The target was the GTPase HflX from a Gammaproteobacteria bacterium, represented by a sequence that may be a single domain of the protein. The site lay across its β-strands and took in neighboring loop and helix residues. The binder was a nanobody of 114 residues, numbered sequentially along the chain rather than by an antibody convention.

Target sequence: MLHAKYPNCIVMSAHRNDDVAMLRQAIVAFFQQDLVEAGLFLPWSAQKLRGEIFSSCVVLEERADGEGAFLRVRGPRQAVKVLAEQISQTL

Starting nanobody: QVQLVESGGGLVQAEGSLRLSCLVSGDISRFFFMGWYRQAPGKQREFVARILENGTTQYADSVRGRFTISKDNSKKTLYLQMGSLQPEDTAVYYCRLFSSDDYWGQGTQVTVSS

All structures were modeled, and every effect on binding is a prediction drawn from them, not a measurement. Each candidate was made by editing the parent, the best nanobody up to that point, and was compared with it.

## Candidate 1: position 33

The first edit put tyrosine in place of Phe33 in CDR1, adding a hydroxyl to the ring. The starting nanobody could not be placed reliably on the target, so Phe33 had no assignable partners. Predicted affinity was essentially unchanged, and the parent was kept. The placement remained uncertain.

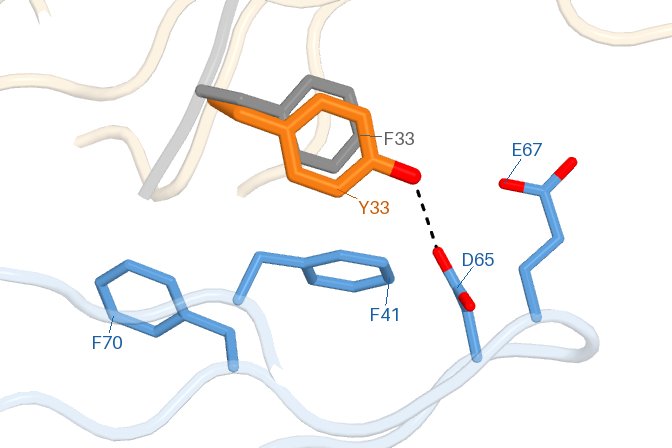
Tyrosine in place of Phe33 near target Phe41, Asp65, Glu67 and Phe70, with the old side chain gray, the new one orange and target residues blue. The close-ups each come from a single predicted structure, whose polar contacts are dashed; the description keeps to bonds found in a majority of the models.

## Candidate 2: positions 30, 58 and 101

This candidate carried isoleucine in place of Arg30 in CDR1, tryptophan in place of Gln58 in CDR2 and glutamate in place of Asp101 in CDR3. None of the old residues had known contacts. It underperformed in silico and was dropped. Without a dependable model of the complex, the loss had no structural explanation.

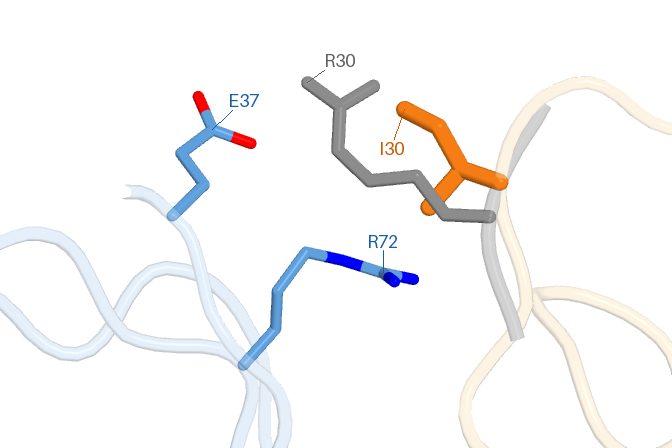
Isoleucine in place of Arg30, with target Glu37 and Arg72.

## Candidate 3: position 100

Glycine in place of Ser100 removed a small polar CDR3 side chain whose partners were unknown. The result was a predicted loss. Glycine may have loosened the loop, but the binding mode was still too uncertain to support that inference.

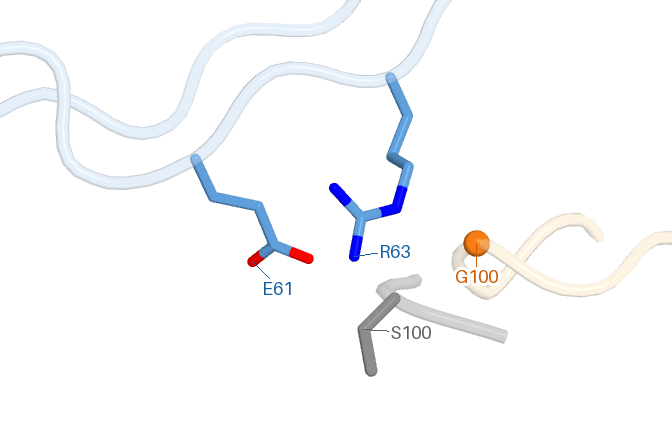
Glycine in place of Ser100, with target Glu61 and Arg63.

## Candidate 4: positions 54, 99 and 102

Glutamate in place of Asn54 in CDR2 came with glycine in place of Ser99 and serine in place of Asp102 in CDR3, all at positions without established contacts. The candidate was about level with the parent by the score and was not retained. It too lacked a trustworthy orientation.

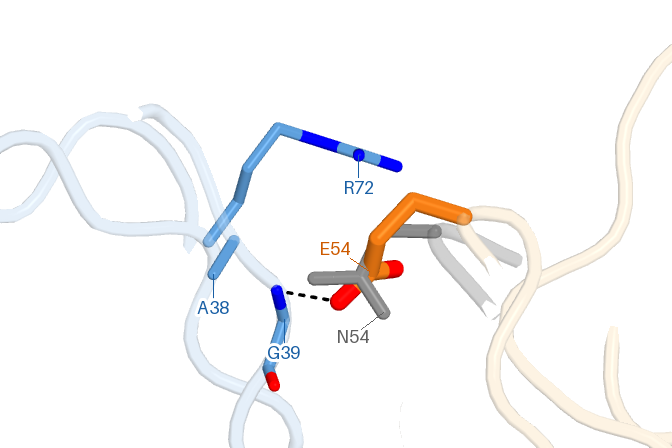
Glutamate in place of Asn54, with target Ala38, Gly39 and Arg72 and the old binder overlaid on the new pose.

## Candidate 5: positions 30, 50 and 58

The edits were leucine in place of Arg30, tyrosine in place of Arg50 in CDR2 and isoleucine in place of Gln58. The old residues had no defined partners. Predicted affinity was lower, and the starting nanobody remained the parent. Trading polar side chains for more hydrophobic ones had yielded no credible interface, and no single edit could be blamed.

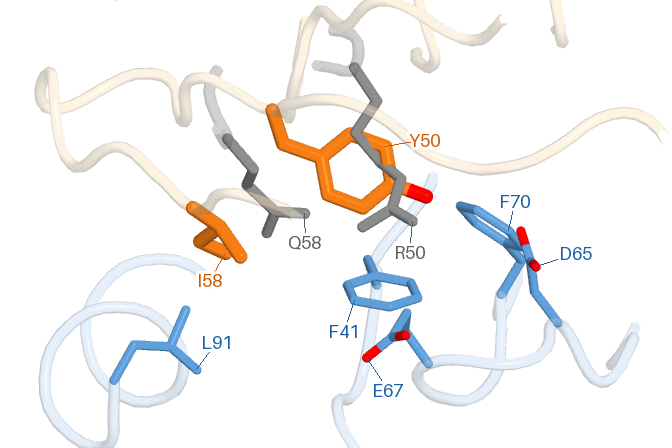
Tyrosine in place of Arg50 and isoleucine in place of Gln58, with target Phe41, Asp65, Glu67, Phe70 and Leu91.

## Candidate 6: positions 56, 96 and 100

This candidate combined methionine in place of Thr56 in CDR2 with lysine in place of Arg96 and aspartate in place of Ser100 in CDR3. Again, the old contacts were unknown. It outperformed the parent in silico, and all three edits were carried forward.

The complex now had a well-defined arrangement. Met56 rested against target Leu40, Lys96 formed salt bridges with target Asp65 and Glu67, and the backbone of Asp100 hydrogen-bonded to target Arg63. Nonpolar contact and charge pairing plausibly helped settle the nanobody, although the individual contributions could not be separated.

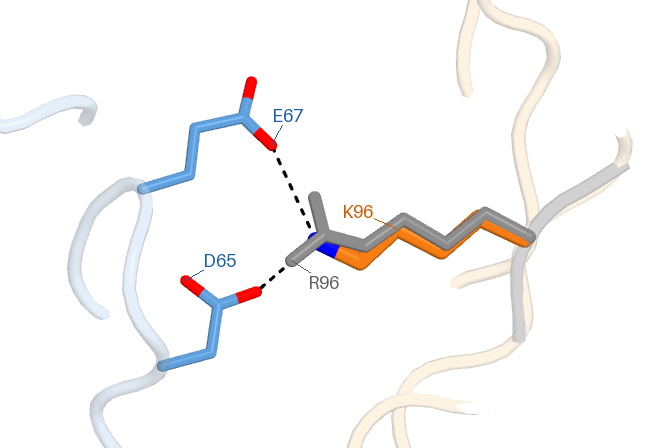
Lysine in place of Arg96, with target Asp65 and Glu67 and the old binder overlaid on the new pose.

## Candidate 7: positions 33, 59 and 98

Tyrosine in place of Phe33 was combined with leucine in place of Tyr59 in CDR2 and arginine in place of Phe98 in CDR3. Phe33 had touched target Phe41, Tyr59 had grazed target Leu91, and Phe98 had covered target Arg63, Ala64 and Asp65. The candidate was inferior by the score and was set aside.

Tyr33 kept its contact and added a hydrogen bond to target Asp65, while Leu59 remained marginal. Arg98 formed a salt bridge with the same aspartate but gave up the ring's packing. The new polar bonds may not have repaid that loss, though the edits were confounded.

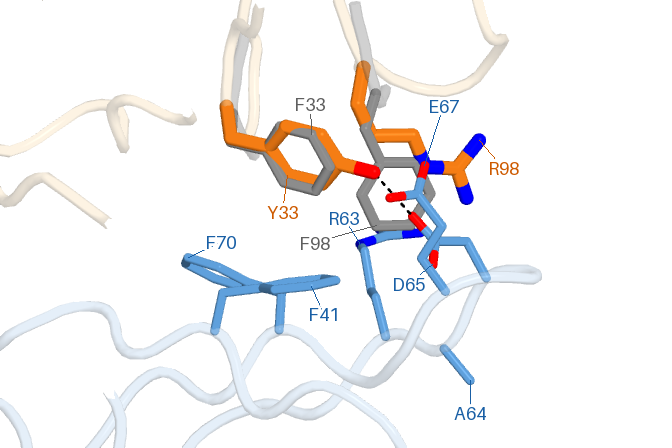
Arginine in place of Phe98 and tyrosine in place of Phe33, with target Phe41, Arg63, Ala64, Asp65, Glu67 and Phe70.

## Candidate 8: position 52

Methionine in place of Leu52 altered a CDR2 residue that lay against target Gly39, Leu40, Phe41 and Phe70. The predicted gain was large, and this candidate became the parent.

Met52 kept those partners except Leu40. Nearby, binder Asn54 gained contact with target Ala38 and a hydrogen bond to the backbone of target Gly39, although binder Glu53 lost a salt bridge to target Arg72. The flexible, unbranched methionine probably fitted the aromatic surface better and let CDR2 settle against the strand.

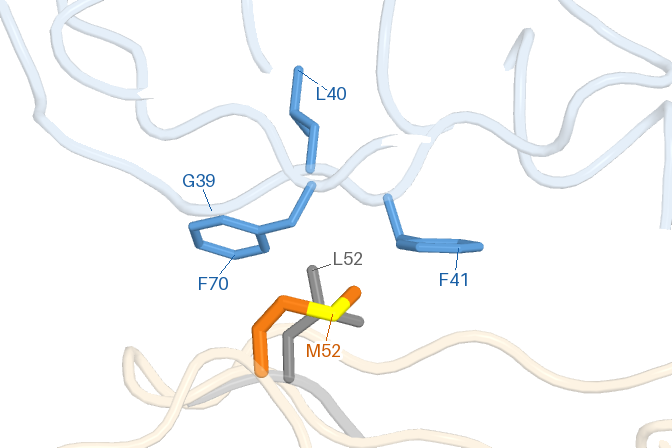
Methionine in place of Leu52, with target Gly39, Leu40, Phe41 and Phe70.

## Candidate 9: position 32

Tryptophan in place of Phe32 enlarged a CDR1 ring that touched target Glu61, Arg63 and Phe70. Predicted affinity was much lower, and the edit was rejected. Trp32 no longer contacted target Arg63, and hydrogen bonds disappeared between binder Asn54 and target Gly39 and between binder Arg64 and target Ser88. Such scattered losses suggested that the larger ring disturbed the seating of the nanobody.

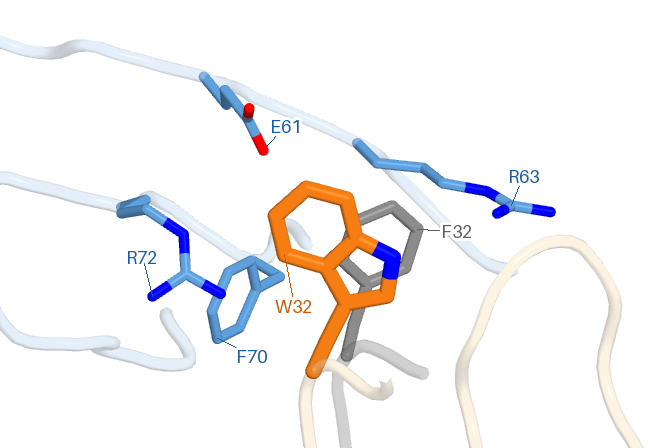
Tryptophan in place of Phe32, with target Glu61, Arg63, Phe70 and Arg72.

## Candidate 10: position 102

Glutamate in place of Asp102 lengthened an acidic side chain lying near the like charge of target Asp65. Predicted affinity hardly moved, so the parent stayed. Glu102 touched target Asp65 and hydrogen-bonded to the backbone of target Gly66, but the like charges remained close, perhaps offsetting the added contacts.

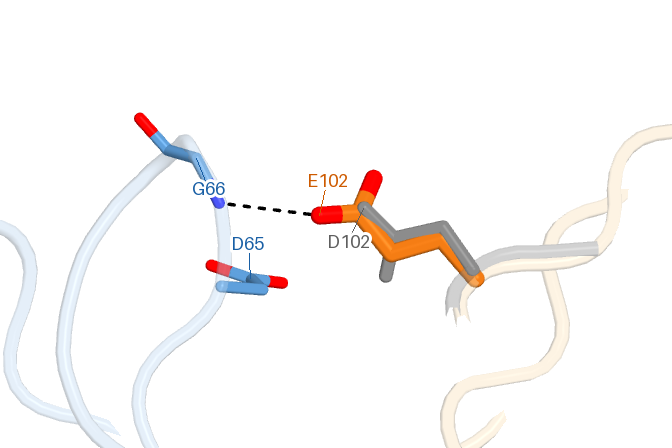
Glutamate in place of Asp102, with target Asp65 and Gly66.

## Candidate 11: position 98

Methionine in place of Phe98 replaced the ring over target Arg63, Ala64 and Asp65 with a flexible chain. The edit was predicted to destabilize the complex greatly and was discarded.

Met98 retained these partners and reached target Phe70, while binder Asp102 gained a salt bridge to target Arg63. However, the framework residues Phe47 and Asp61 lost their hold on target Leu91, and framework Arg64 lost its bond to the backbone of target Ser88. A rigid, flat ring may have been needed to keep the whole nanobody aligned.

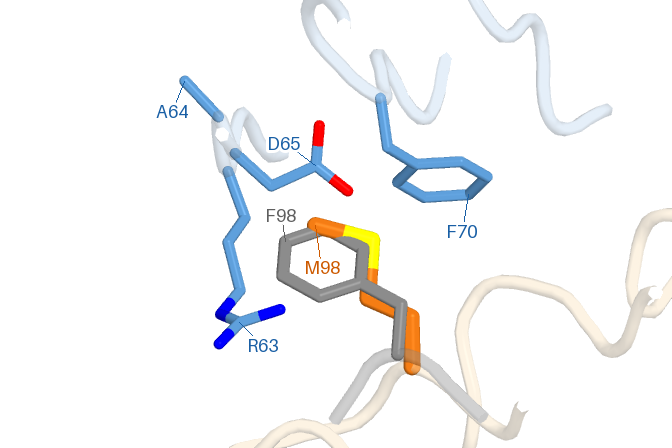
Methionine in place of Phe98, with target Arg63, Ala64, Asp65 and Phe70.

## Candidate 12: position 58

The next edit was arginine in place of Gln58, which hydrogen-bonded to the backbone of target Phe41 and lay against that residue and target Leu91. The candidate was far inferior by the score and went no further.

Arg58 paired instead with target Glu67, and the nanobody shifted. Binder Arg30 switched from target Glu61 to Glu37, binder Phe33 left target Phe41, and framework Tyr37 lost its hydrogen bond to target Glu67. The new salt bridges apparently could not replace the fit that glutamine had supported.

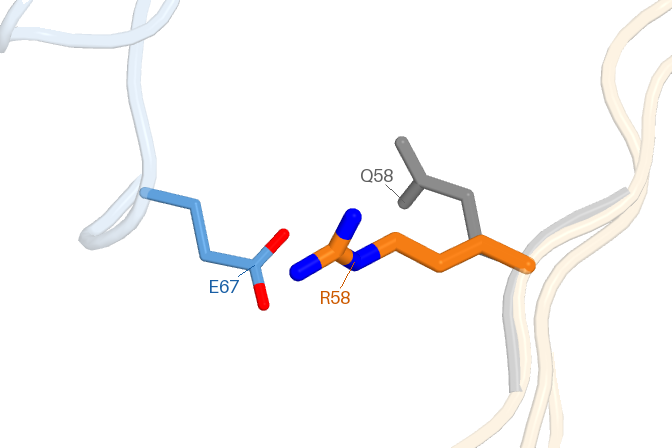
Arginine in place of Gln58, with target Glu67 and the old binder overlaid on the new pose.

## Candidate 13: positions 50, 58 and 98

This candidate had lysine in place of Arg50, valine in place of Gln58 and lysine in place of Phe98. Arg50 had touched target Phe41 and formed a salt bridge with target Glu67. Gln58 had bonded to the target's backbone, and Phe98 had covered target residues 63 to 65. A large predicted loss followed, and the parent was kept.

The nanobody could no longer be positioned reliably. Single edits at 58 and 98 had already been costly in the models, so the effect of Lys50 itself remained unknown.

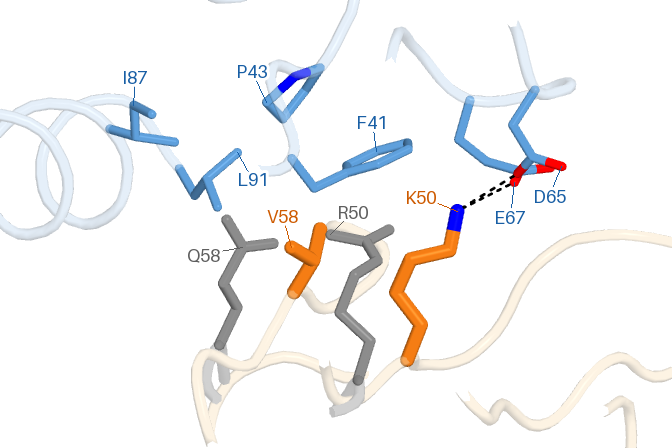
Lysine in place of Arg50 and valine in place of Gln58, with target Phe41, Pro43, Asp65, Glu67, Ile87 and Leu91.

## Candidate 14: position 30

Isoleucine in place of Arg30, now tested alone, removed a charge that paired with target Glu61 but also lay near target Arg72. It underperformed badly in silico and was not kept. Ile30 found no steady partner, and binder Asn54 lost its hydrogen bond to target Gly39. The salt bridge was probably worth more than any relief from repulsion.

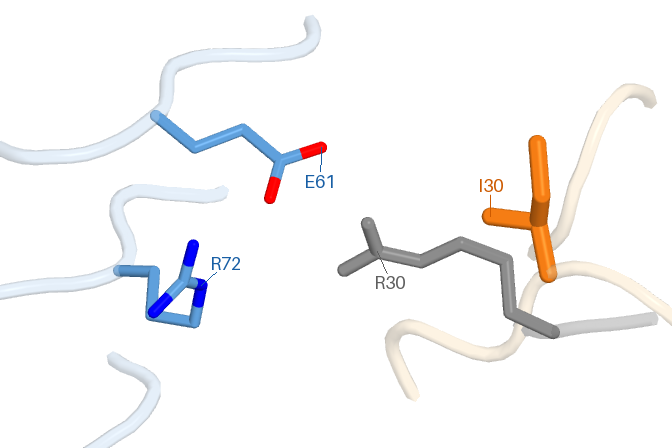
Isoleucine in place of Arg30, with target Glu61 and Arg72.

## Candidate 15: position 54

Aspartate in place of Asn54 added a negative charge to a residue that touched target Ala38 and hydrogen-bonded to the backbone of target Gly39. The edit was predicted to stabilize the complex and was carried into the parent.

Asp54 kept both interactions, while binder Met56 lost contact with target Leu40. The contacts alone did not explain the gain, though a carboxylate might have accepted the backbone hydrogen bond more strongly than an amide.

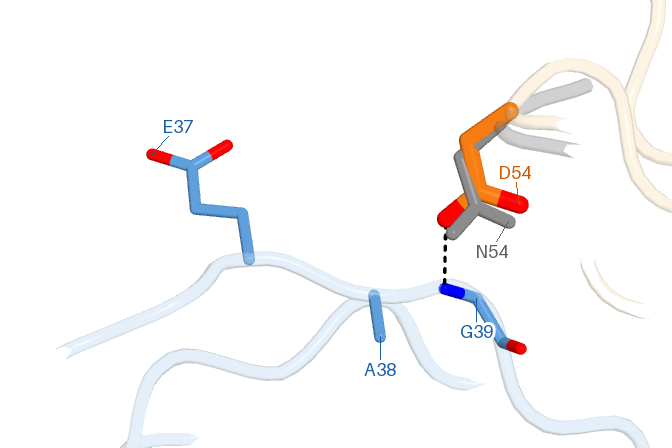
Aspartate in place of Asn54, with target Glu37, Ala38 and Gly39.

## Candidate 16: positions 59, 99 and 100

Leucine in place of Tyr59 accompanied glycine in place of Ser99 and serine in place of Asp100. Tyr59 had only brushed target Leu91, Ser99 had skimmed target Arg63, and Asp100 had bonded to that arginine through its backbone. Predicted affinity was lower, and the edits were dropped.

Leu59 remained peripheral. Gly99 and Ser100 both made backbone hydrogen bonds to target Arg63, but binder Phe98 lost contact with target Ala64. A looser loop or the removal of a negative charge near the arginine could have been responsible.

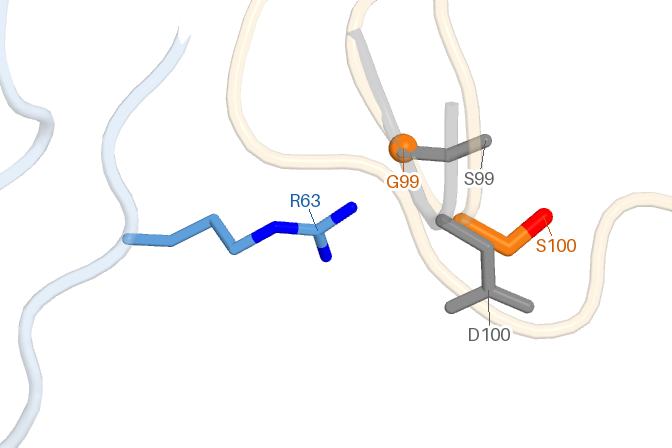
Serine in place of Asp100 and glycine in place of Ser99, with target Arg63.

## Candidate 17: position 52

Asparagine in place of Met52 put a short polar side chain where methionine had contacted target Gly39, Phe41 and Phe70. The candidate was far inferior by the score and was rejected. Its placement on the target became uncertain. Together with the leucine result, this suggested that the patch needed a side chain that was both nonpolar and suitably shaped.

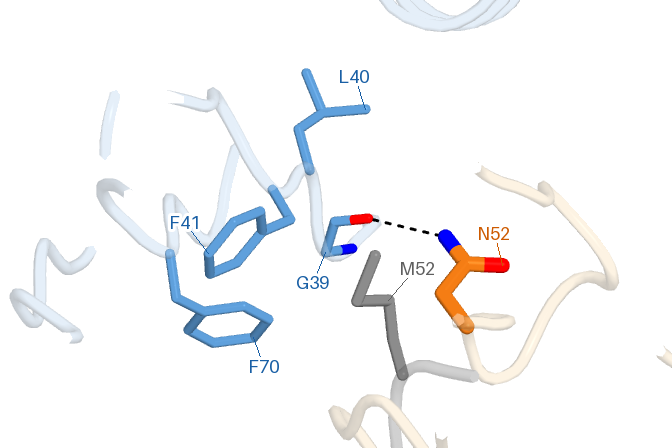
Asparagine in place of Met52, with target Gly39, Leu40, Phe41 and Phe70.

## Candidate 18: position 33

Histidine in place of Phe33 set a smaller, more polar ring at the contact with target Phe41. The predicted loss was large, and the parent was retained.

His33 still touched target Phe41 and, like tyrosine earlier, hydrogen-bonded to target Asp65. Binder Met56 regained target Leu40, but binder Arg30 lost its salt bridge to target Glu61, and framework Asp61 lost its backbone bond to target Leu91. The new hydrogen bond may have come at the expense of the wider fit.

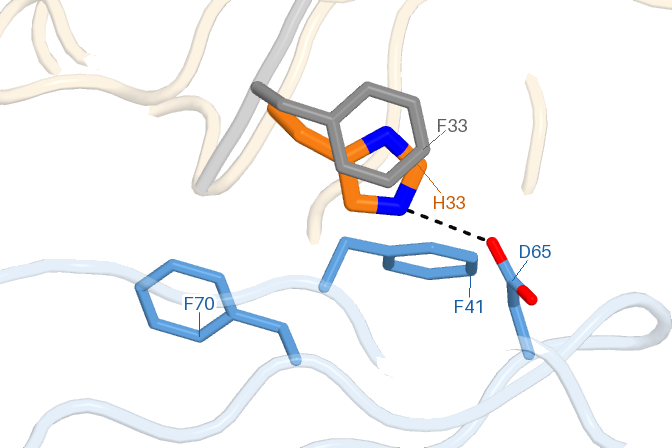
Histidine in place of Phe33, with target Phe41, Asp65 and Phe70.

## The resulting design

Candidate 15 was the best overall. It carried Met52, Asp54, Met56, Lys96 and Asp100, had a confidently modeled interface and far outperformed the starting nanobody in silico.

Final nanobody: QVQLVESGGGLVQAEGSLRLSCLVSGDISRFFFMGWYRQAPGKQREFVARIMEDGMTQYADSVRGRFTISKDNSKKTLYLQMGSLQPEDTAVYYCKLFSDDDYWGQGTQVTVSS

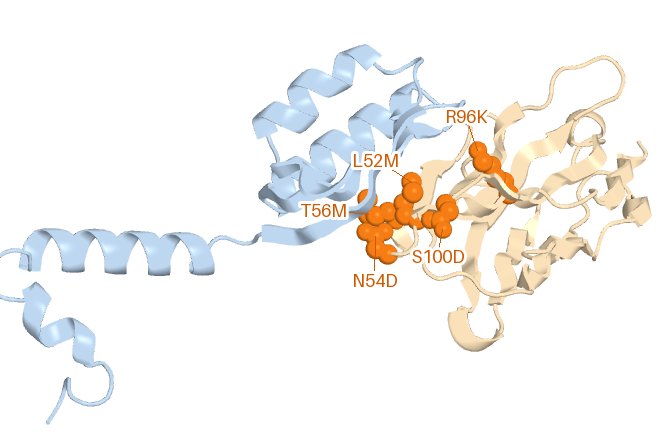
The whole final complex, with the target pale blue, the binder pale orange and side chains that differ from the start as orange spheres.

The predictions favored nonpolar cover for target Phe41 and Phe70, supplied by methionine at binder position 52 and phenylalanine at 32 and 33, with another phenylalanine at 98 over target residues 63 to 65. They also favored aspartate at 54 and glutamine at 58, whose side chains bonded to the backbone of target Gly39 and Phe41.

Positive binder residues met the target's acids: Arg30 paired with Glu61, Arg50 with Glu67, and Lys96 with Asp65 and Glu67. The framework contributed as well, through Tyr37 at target Glu67, Phe47 and Asp61 at target Leu91, and Arg64 at target Ser88.

The models argued against a bulkier ring at binder position 32, histidine at 33, a short polar residue at 52, arginine at 58, and loss of the charge at 30 or the ring at 98. A new hydrogen bond or salt bridge brought no predicted gain when it came with the loss of these supporting contacts.